# Editing a nanobody against a plant S26 peptidase domain protein

The target is a peptidase S26 domain-containing protein from rosids, and this sequence may be just one domain of it: MRAMMFWRNLEQIGLTAIDLRNMAFSLVKFSCCLHVTATYLVDPSVCRGPSMIPTIGPMTSFLLTERISPRFGKVERGDLVIVQSPENPRKFSCKRLLGLEGDSVTFLVDPKNSDKCETVVVPKGHVWVQGDNIYNSRDSRQLGPVPYGLLQAKVFWRLWPPGGFGPLGKI

The starting binder is a nanobody of 115 residues: EVQLVESGGGLVQAGESLRLSCAASGSISVIYRMGWYRQPPGKQREGVAAIGYYGYTTYAESVKGRFAISKANAKNTVYLQMNSLRPEDTAVYYCKVYDEDDDYWGQGTQVTVSS

A model of the two together, with the target as the first chain:
């Protein structure tokens, strides 16, 4: 009776130790997945300025972005995207994707002074991006088509301001 | 603070060539786009050719295949090679530069093509 109870206690301790190890392993895997997701896949981003009025106000906004769609070529017309700026590789701007490779994009040349339009066919390996504020944005209307590789992320959610909390992207 | 200096205009005969240049100087940030516009006698100013920061070029249909735009980034200079000139190409040619903040116009250079 004592030997059987002792042996049962050793087995119970061993089973508990294996379960604890497996649980710890699962927690480590989960934490690594969260770390990778938060670091490389989904980022908070700060947006400020007039180029996306009225969609994004001129004051500071906090946005969620994801890098999956641009990396795998899954961006669509109407998506909000983060684009690398030409003057500084560490500067980024938020613009709306209006044209993909092969699309015909019609735009106002000088919206402040004229209603004249131009049409451009987006070349291979490029996209067309514009700010939602047609009067105050430096975008593909001045730069021309932008190389696809400069798309860094897709915006999908607004965190701040609280009145605008929620999904963001499609118009 | 930004100054555009245009050169290369003049009088030529139909079928000949000219090369216009426009050098941008002064307090310029990053140049987003450079281009040429023209104003024919008695007509409104029209776009001729432009080149973007990433090198994409656009041309008016009337000049496509005859004119070539290029740039020298180190000099902040844009060139317009005008080949097979026609009398209807007679105009004042203006350089336009878009930088990060503003648009700038040149003073214009006369190009006259005689038949």
């Amino acid at each position: 009776m004592r030997a059987m109870m002792f042996w049962r206690n050793l087995e119970q301790i061993g089973l508990t130790a294996i379960d604890l190890r497996n649980m710890a392993f699962s927690l480590v895997k989960f934490s690594c997945c969260l770390h990778v997701t938060a670091t490389y896949l989904v980022d908070p981003s700060v947006c400020r300025g007039p180029s996306m009025i009225p969609t994004i106000g001129p004051m500071t906004s906090f946005l969620l972005t994801e890098r999956i769609s641009p990396r795998f070529g899954k961006v669509e017309r109407g998506d909000l995207v983060i684009v690398q700026s030409p003057e500084n590789p560490r500067k980024f701007s938020c613009k709306r994707l209006l044209g993909l490779e092969g699309d015909s994009v019609t735009f106002l040349v000088d919206p402040k002074n004229s209603d004249k339009c131009e049409t451009v066919v987006v070349p291979k390996g490029h996209v067309w991006v514009q700010g939602d504020n047609i009067y105050n944005s430096r975008d593909s209307r001045q730069l021309g088509p932008v190389p696809y590789g400069l798309l860094q992320a897709k915006v999908f959610w607004r965190l701040w301001p609280p009145g605008g909390f929620g999904p963001l992207g499609k118009i | 603070e930004v100054q555009l200096v245009e050169s290369g205009g003049g009088l030529v005969q139909a079928g000949e060539s000219l090369r216009l240049s426009c050098a941008a100087s002064g307090s310029i940030s990053v140049i987003y786009r450079m281009g040429w516009y023209r104003q024919p006698p008695g007509k409104q100013r029209e776009g001729v050719a432009a080149i973007g920061y990433y090198g994409y070029t656009t041309y008016a249909e009337s000049v496509k295949g005859r004119f070539a735009i290029s740039k020298a980034n180190a000099k902040n200079t844009v060139y317009l090679q005008m080949n097979s000139l026609r009398p209807e190409d007679t105009a004042v040619y203006y350089c336009k530069v878009y930088d990060e903040d503003d648009d700038y116009w040149g003073q214009g250079t006369q190009v006259t093509v005689s038949s």

Residues are numbered sequentially along each chain, not by an antibody scheme. The site on the target includes a short helix from S140 to L143, followed by a largely nonpolar loop from G144 to P147. Around them lie hydrophobic residues such as P86, V109, V120 and P123, and charged ones such as E87, D110, E118 and R138.

All structures and binding effects here are computed, and it would take experiments to confirm them. Each round edits the running best, beginning with the starting nanobody, which cannot be placed on the target with confidence.

## Round 1: G52L + D103Y

How is binding affected by G52L + D103Y? Positively, and by a large predicted margin.

The nanobody now takes up a well-defined position. In its CDR2 loop, L52 rests against target Q142 and G144. In CDR3, Y103 hydrogen-bonds to the backbone of target V109 and leans on D110. Leucine supplies a side chain that glycine lacks, while tyrosine removes a negative charge beside an acidic target residue. Either could help, but the edits arrive together and neither can be credited alone. Both carry forward.

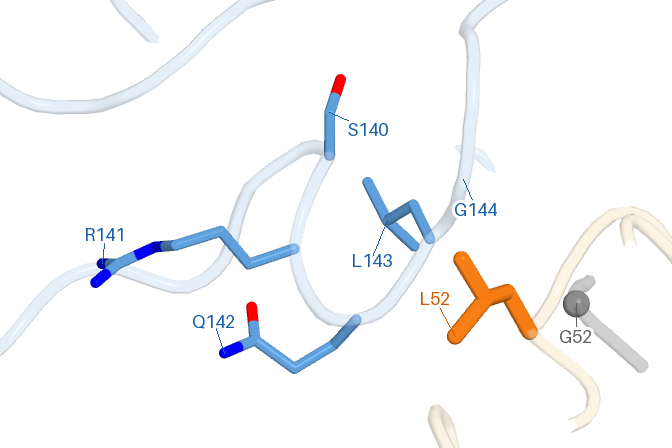
G52L beside target residues S140 to G144, with the old side chain in gray, the new one in orange and the target's residues in blue. Throughout, dashed lines are the polar contacts of just the one model drawn; the discussion ignores those that don't recur across predictions.

## Round 2: T58Q

Does T58Q make this a better or a worse binder? A much worse one, according to the prediction.

Binder T58, in CDR2, only grazes target E118 and V120, yet with glutamine the complex can no longer be modelled reliably. The longer, unbranched side chain may fit poorly, though such light contacts do not explain so large a loss. T58 stays.

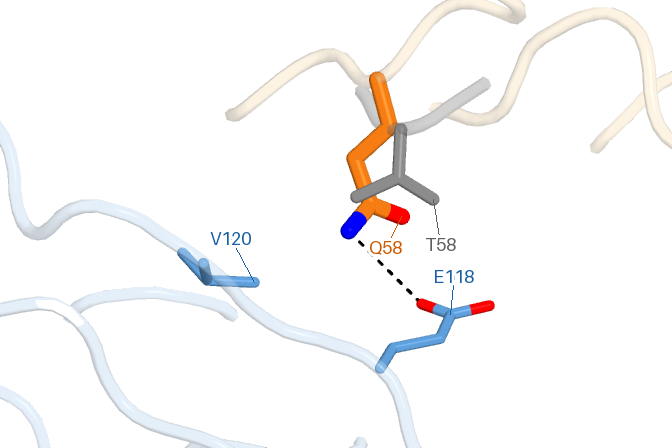
T58Q with target E118 and V120.

## Round 3: R33F

Does R33F compromise recognition of the target? Yes, predicted recognition is badly compromised.

Binder R33, in CDR1, forms a salt bridge with target E118, hydrogen-bonds to the backbone of R141 and lies against Q142. Phenylalanine offers bulk, but its side chain has neither a charge nor a hydrogen-bond donor. That is probably why the variant finds no convincing position, and the running best keeps its arginine.

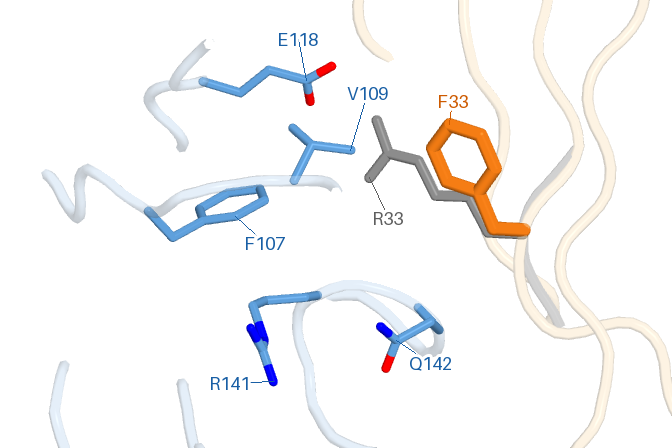
R33F laid onto the earlier design's pose, near target E118, R141 and Q142.

## Round 4: L52A

Is L52A harmful or helpful? Very harmful, as modelled.

The binder's leucine reaches target Q142 and G144, where the short helix gives way to a loop. Glycine leaves the backbone there open for a partner to cover, and alanine's methyl group is probably too short to do so. The nanobody's placement becomes uncertain, and L52 is retained.

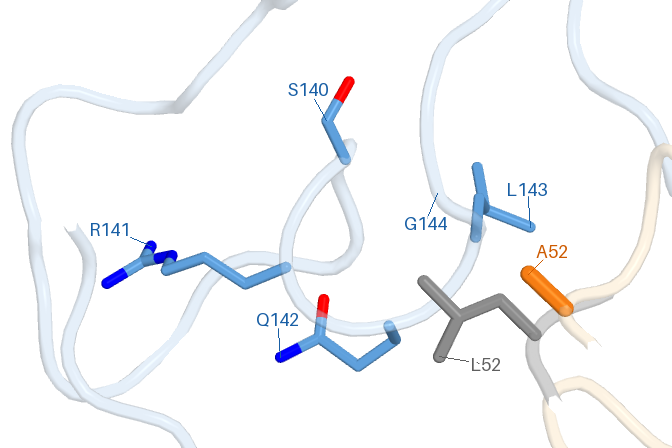
L52A beside target residues S140 to G144.

## Round 5: D101Y

Say we engineer D101Y into the binder: gain, loss, or no real change in binding? A large predicted loss.

Binder D101, in CDR3, has only a glancing contact with target K112, but the tyrosine variant has no dependable binding mode. The negative charge may be useful, or aspartate may help shape the loop. The contacts alone do not settle it, and the edit is dropped.

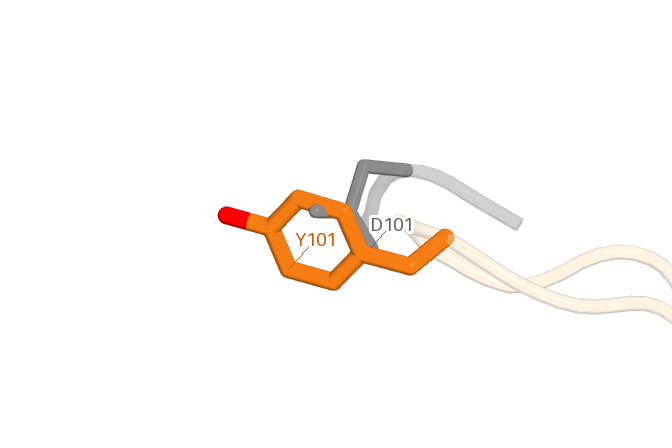
D101Y, with no target residue close enough to be drawn.

## Round 6: Y98W

What is the expected binding outcome of Y98W? Probably much diminished binding.

Binder Y98, in CDR3, sits against target Q142, which binder R33 and L52 also touch. Tryptophan is still aromatic, but its larger ring system may be hard to accommodate where these loops converge. No trustworthy complex emerges, so Y98 stays.

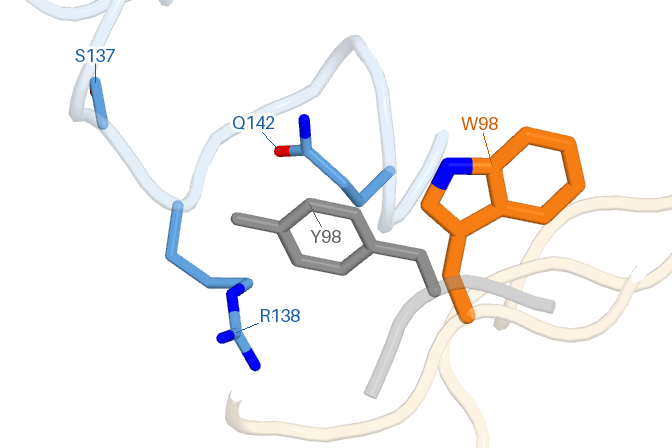
Y98W with target S137, R138 and Q142.

## Round 7: Y98F + Y103E

How does binding respond to Y98F + Y103E? Very negatively, in the prediction.

Phenylalanine keeps the ring that meets target Q142 and gives up only the hydroxyl. Glutamate replaces the tyrosine that bonds to the target's V109 backbone, and would bring a negative charge near D110. The second edit looks more disruptive chemically, but the pair does not reveal which one unsettles the complex. Neither is kept.

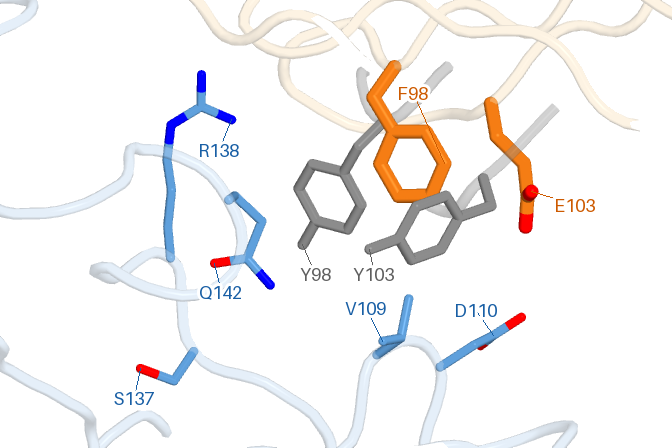
Y98F + Y103E with target V109, D110, S137, R138 and Q142.

## Round 8: R33L

Is the nanobody a better or a worse binder with R33L? It is predicted to be far worse.

Leucine can mimic part of arginine's hydrocarbon stem, but it cannot pair with target E118 or offer a side-chain hydrogen bond to the R141 backbone. As with phenylalanine, there is no clear docking position. Together, the aromatic and aliphatic replacements suggest that the charged tip is what matters. R33 remains.

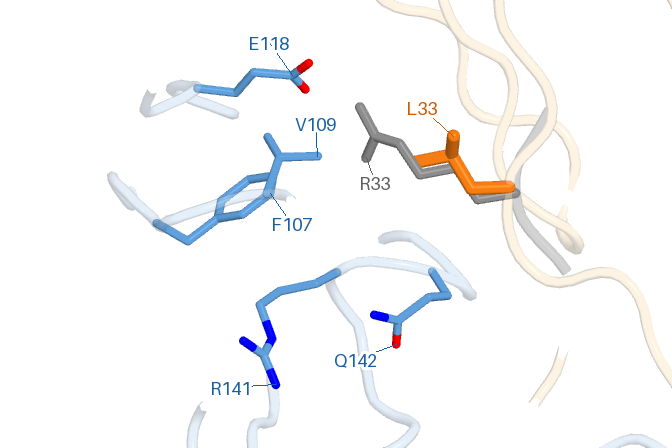
R33L laid onto the earlier design's pose, near target E118, R141 and Q142.

## Round 9: L52I

Does L52I compromise recognition of the target? Yes, modelled recognition suffers severely.

Isoleucine matches leucine in size and is similarly hydrophobic, but it branches closer to the backbone. Even this change leaves the nanobody without a reliable placement. Read alongside L52A, it suggests that the fit against target Q142 and G144 depends on leucine's shape as well as its reach. The running best is unchanged.

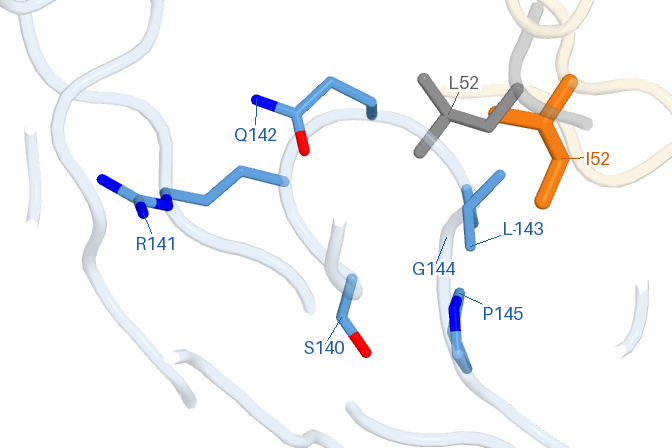
L52I beside target residues S140 to P145.

## Round 10: Y103H

Is Y103H harmful or helpful? Apparently very harmful to computed binding.

Binder Y103 lies against target D110 while hydrogen-bonding to the V109 backbone. Histidine is also aromatic and polar, but it is shorter and may be unable to do both jobs. The modelled complex loses its definition, and tyrosine stays.

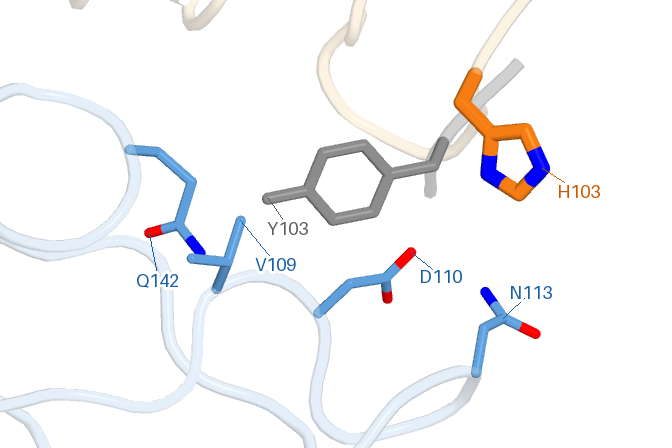
Y103H with target V109, D110, N113 and Q142.

## Round 11: V30A + Y56N

Suppose we introduce V30A + Y56N: does binding gain, lose or hold steady? It is predicted to lose, though less sharply than in the earlier setbacks.

Binder position 30, in CDR1, makes no consistent target contact as either valine or alanine. In CDR2, Y56 covers target V120, P123 and P145, whereas asparagine reaches only P145. Binder T58 gains a hydrogen bond and closer packing with target E118, without making up the difference. Uncovering the hydrophobic patch is a plausible cause, although an indirect effect of V30A cannot be excluded. Both edits are discarded.

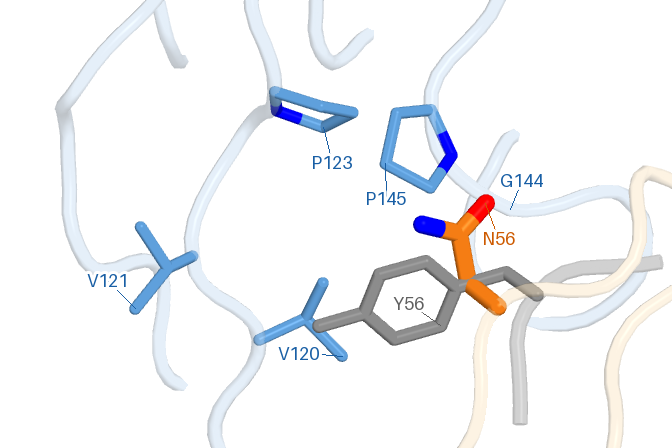
Y56N with target V120, V121, P123, G144 and P145.

## Round 12: Y53D

What should we expect from Y53D? Probably much weaker binding, going by the prediction.

Binder Y53, in CDR2, nestles against target P86 and L143, while its backbone hydrogen-bonds to the backbone at Q142 and L143. Aspartate could in principle keep that backbone pairing, but it replaces a broad ring with a small charged group beside nonpolar residues and near acidic E87. This mismatch may be why no credible arrangement is found. Y53 is retained.

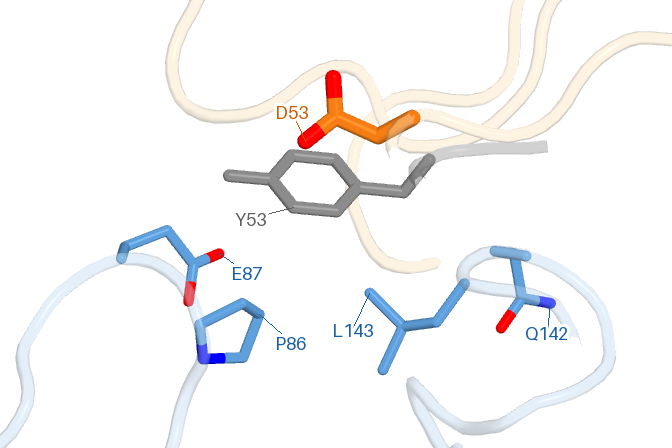
Y53D laid onto the earlier design's pose, near target P86, E87, Q142 and L143.

## Round 13: Y54M

How is binding affected by Y54M? Positively, with a large computed improvement.

Binder Y54, in CDR2, contacts a hydrophobic patch made of target P86, L143, V146, P147 and L150. Methionine gives up L150, adds G144 and keeps the rest, including the backbone-to-backbone hydrogen bond with L143. Its flexible, nonpolar chain may follow this surface better than a rigid ring does.

The neighbors adjust too. Binder Y56 gains a hydrogen bond to the target's V121 backbone. Binder Y53 picks up target E87 but loses its P86 contact and its backbone bond to L143, and binder Y32 comes away from target Q142. The benefit may therefore reflect how the whole loop settles. M54 joins the running best.

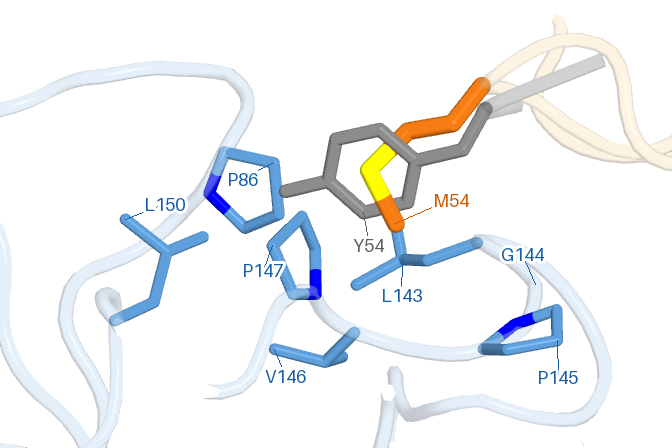
Y54M with target P86, L143 to P147, and L150.

## Round 14: Y32N + Y103D

Does Y32N + Y103D give a better or a worse binder? A far worse one, as predicted.

Binder Y32, in CDR1, hydrogen-bonds to target E87 and presses against E87, R138 and L143. Asparagine instead bonds to R138 and touches Q142. At binder position 103, the return to aspartate sacrifices the bond to the target's V109 backbone and sets a negative charge close to D110.

Binder Y98 gains contact with target V109 and D110, but R33 loses its bond to the R141 backbone, and both R33 and L52 part from Q142. Charge repulsion is a reasonable suspect, consistent with rounds 1 and 7, though none of these rounds isolates it. Neither edit carries forward.

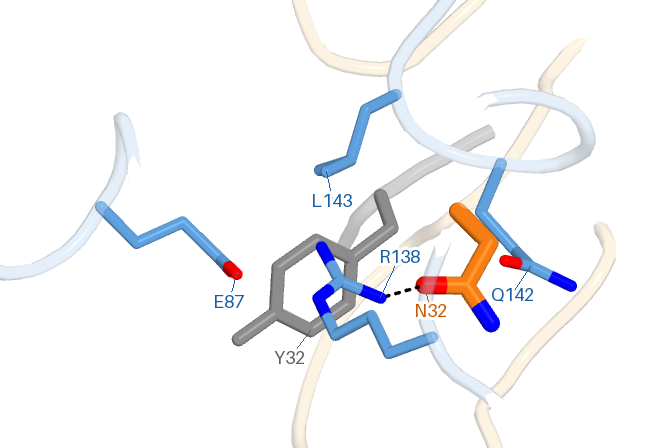
Y32N with target E87, R138, Q142 and L143.

## Round 15: Y32L

Does Y32L compromise recognition of the target? No, predicted recognition improves.

Leucine gives up tyrosine's hydrogen bond to target E87, but stays in contact with E87, R138 and L143 and also reaches Q142. Long polar side chains have hydrocarbon stems, so a compact nonpolar residue can sit comfortably among them. Elsewhere, binder Y53 regains target P86, and binder D101 forms a salt bridge with target R138. These gains plausibly outweigh the lost hydrogen bond, and L32 is kept.

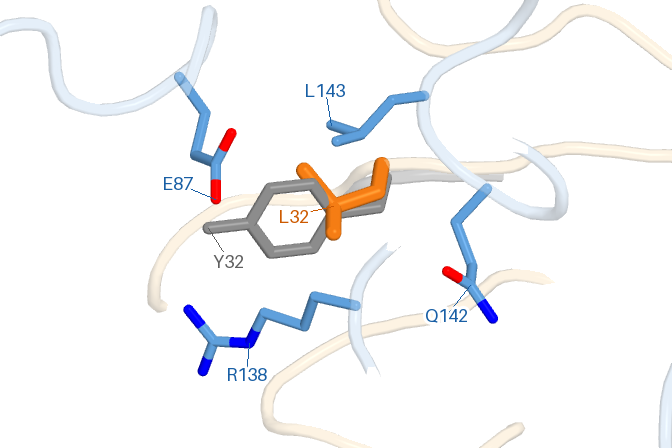
Y32L with target E87, R138, Q142 and L143.

## What this target wants from a binder

The best design overall carries Y32L + G52L + Y54M + D103Y. It has a confidently modelled interface and is predicted to bind far better than the starting nanobody.

Its sequence is: EVQLVESGGGLVQAGESLRLSCAASGSISVILRMGWYRQPPGKQREGVAAILYMGYTTYAESVKGRFAISKANAKNTVYLQMNSLRPEDTAVYYCKVYDEDDYYWGQGTQVTVSS

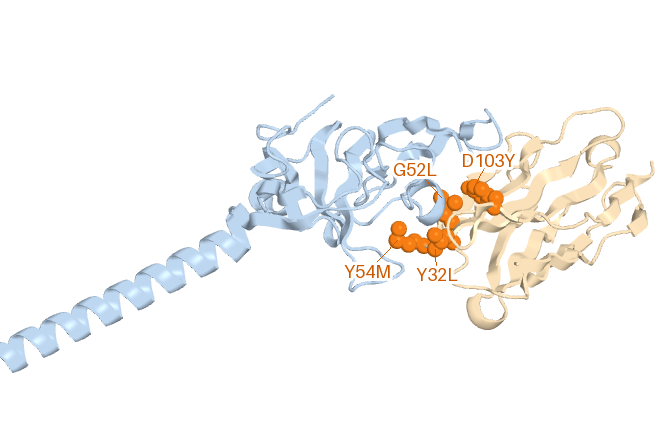
The whole final complex, with the target in pale blue, the binder in pale orange and the side chains that differ from the start as orange spheres.

The predictions favor a binder that surrounds target Q142 and L143 and covers the hydrophobic surface beside them. CDR2 does much of this work, with leucine at 52, tyrosine at 53, a flexible methionine at 54 and probably tyrosine at 56, while positions 53 and 54 pair their backbone with the target's. Leucine at binder position 32 and tyrosine at 98 complete the packing around Q142.

Around that center, the predictions favor matched polar partners. Binder R33 pairs with target E118 and bonds to the R141 backbone, and binder Y103 reaches the V109 backbone. In the final model, binder K96 and D101 also form salt bridges with target D110 and R138, respectively.

The same predictions argue against hydrophobic replacements for binder R33, aspartate at 53, histidine at 103 and, less certainly, an acidic residue at 103. They also call for care with edits that look safe: L52I and Y98W stay within a chemical family, and T58Q and D101Y alter residues that were hardly touching the target, yet each sharply reduces predicted binding.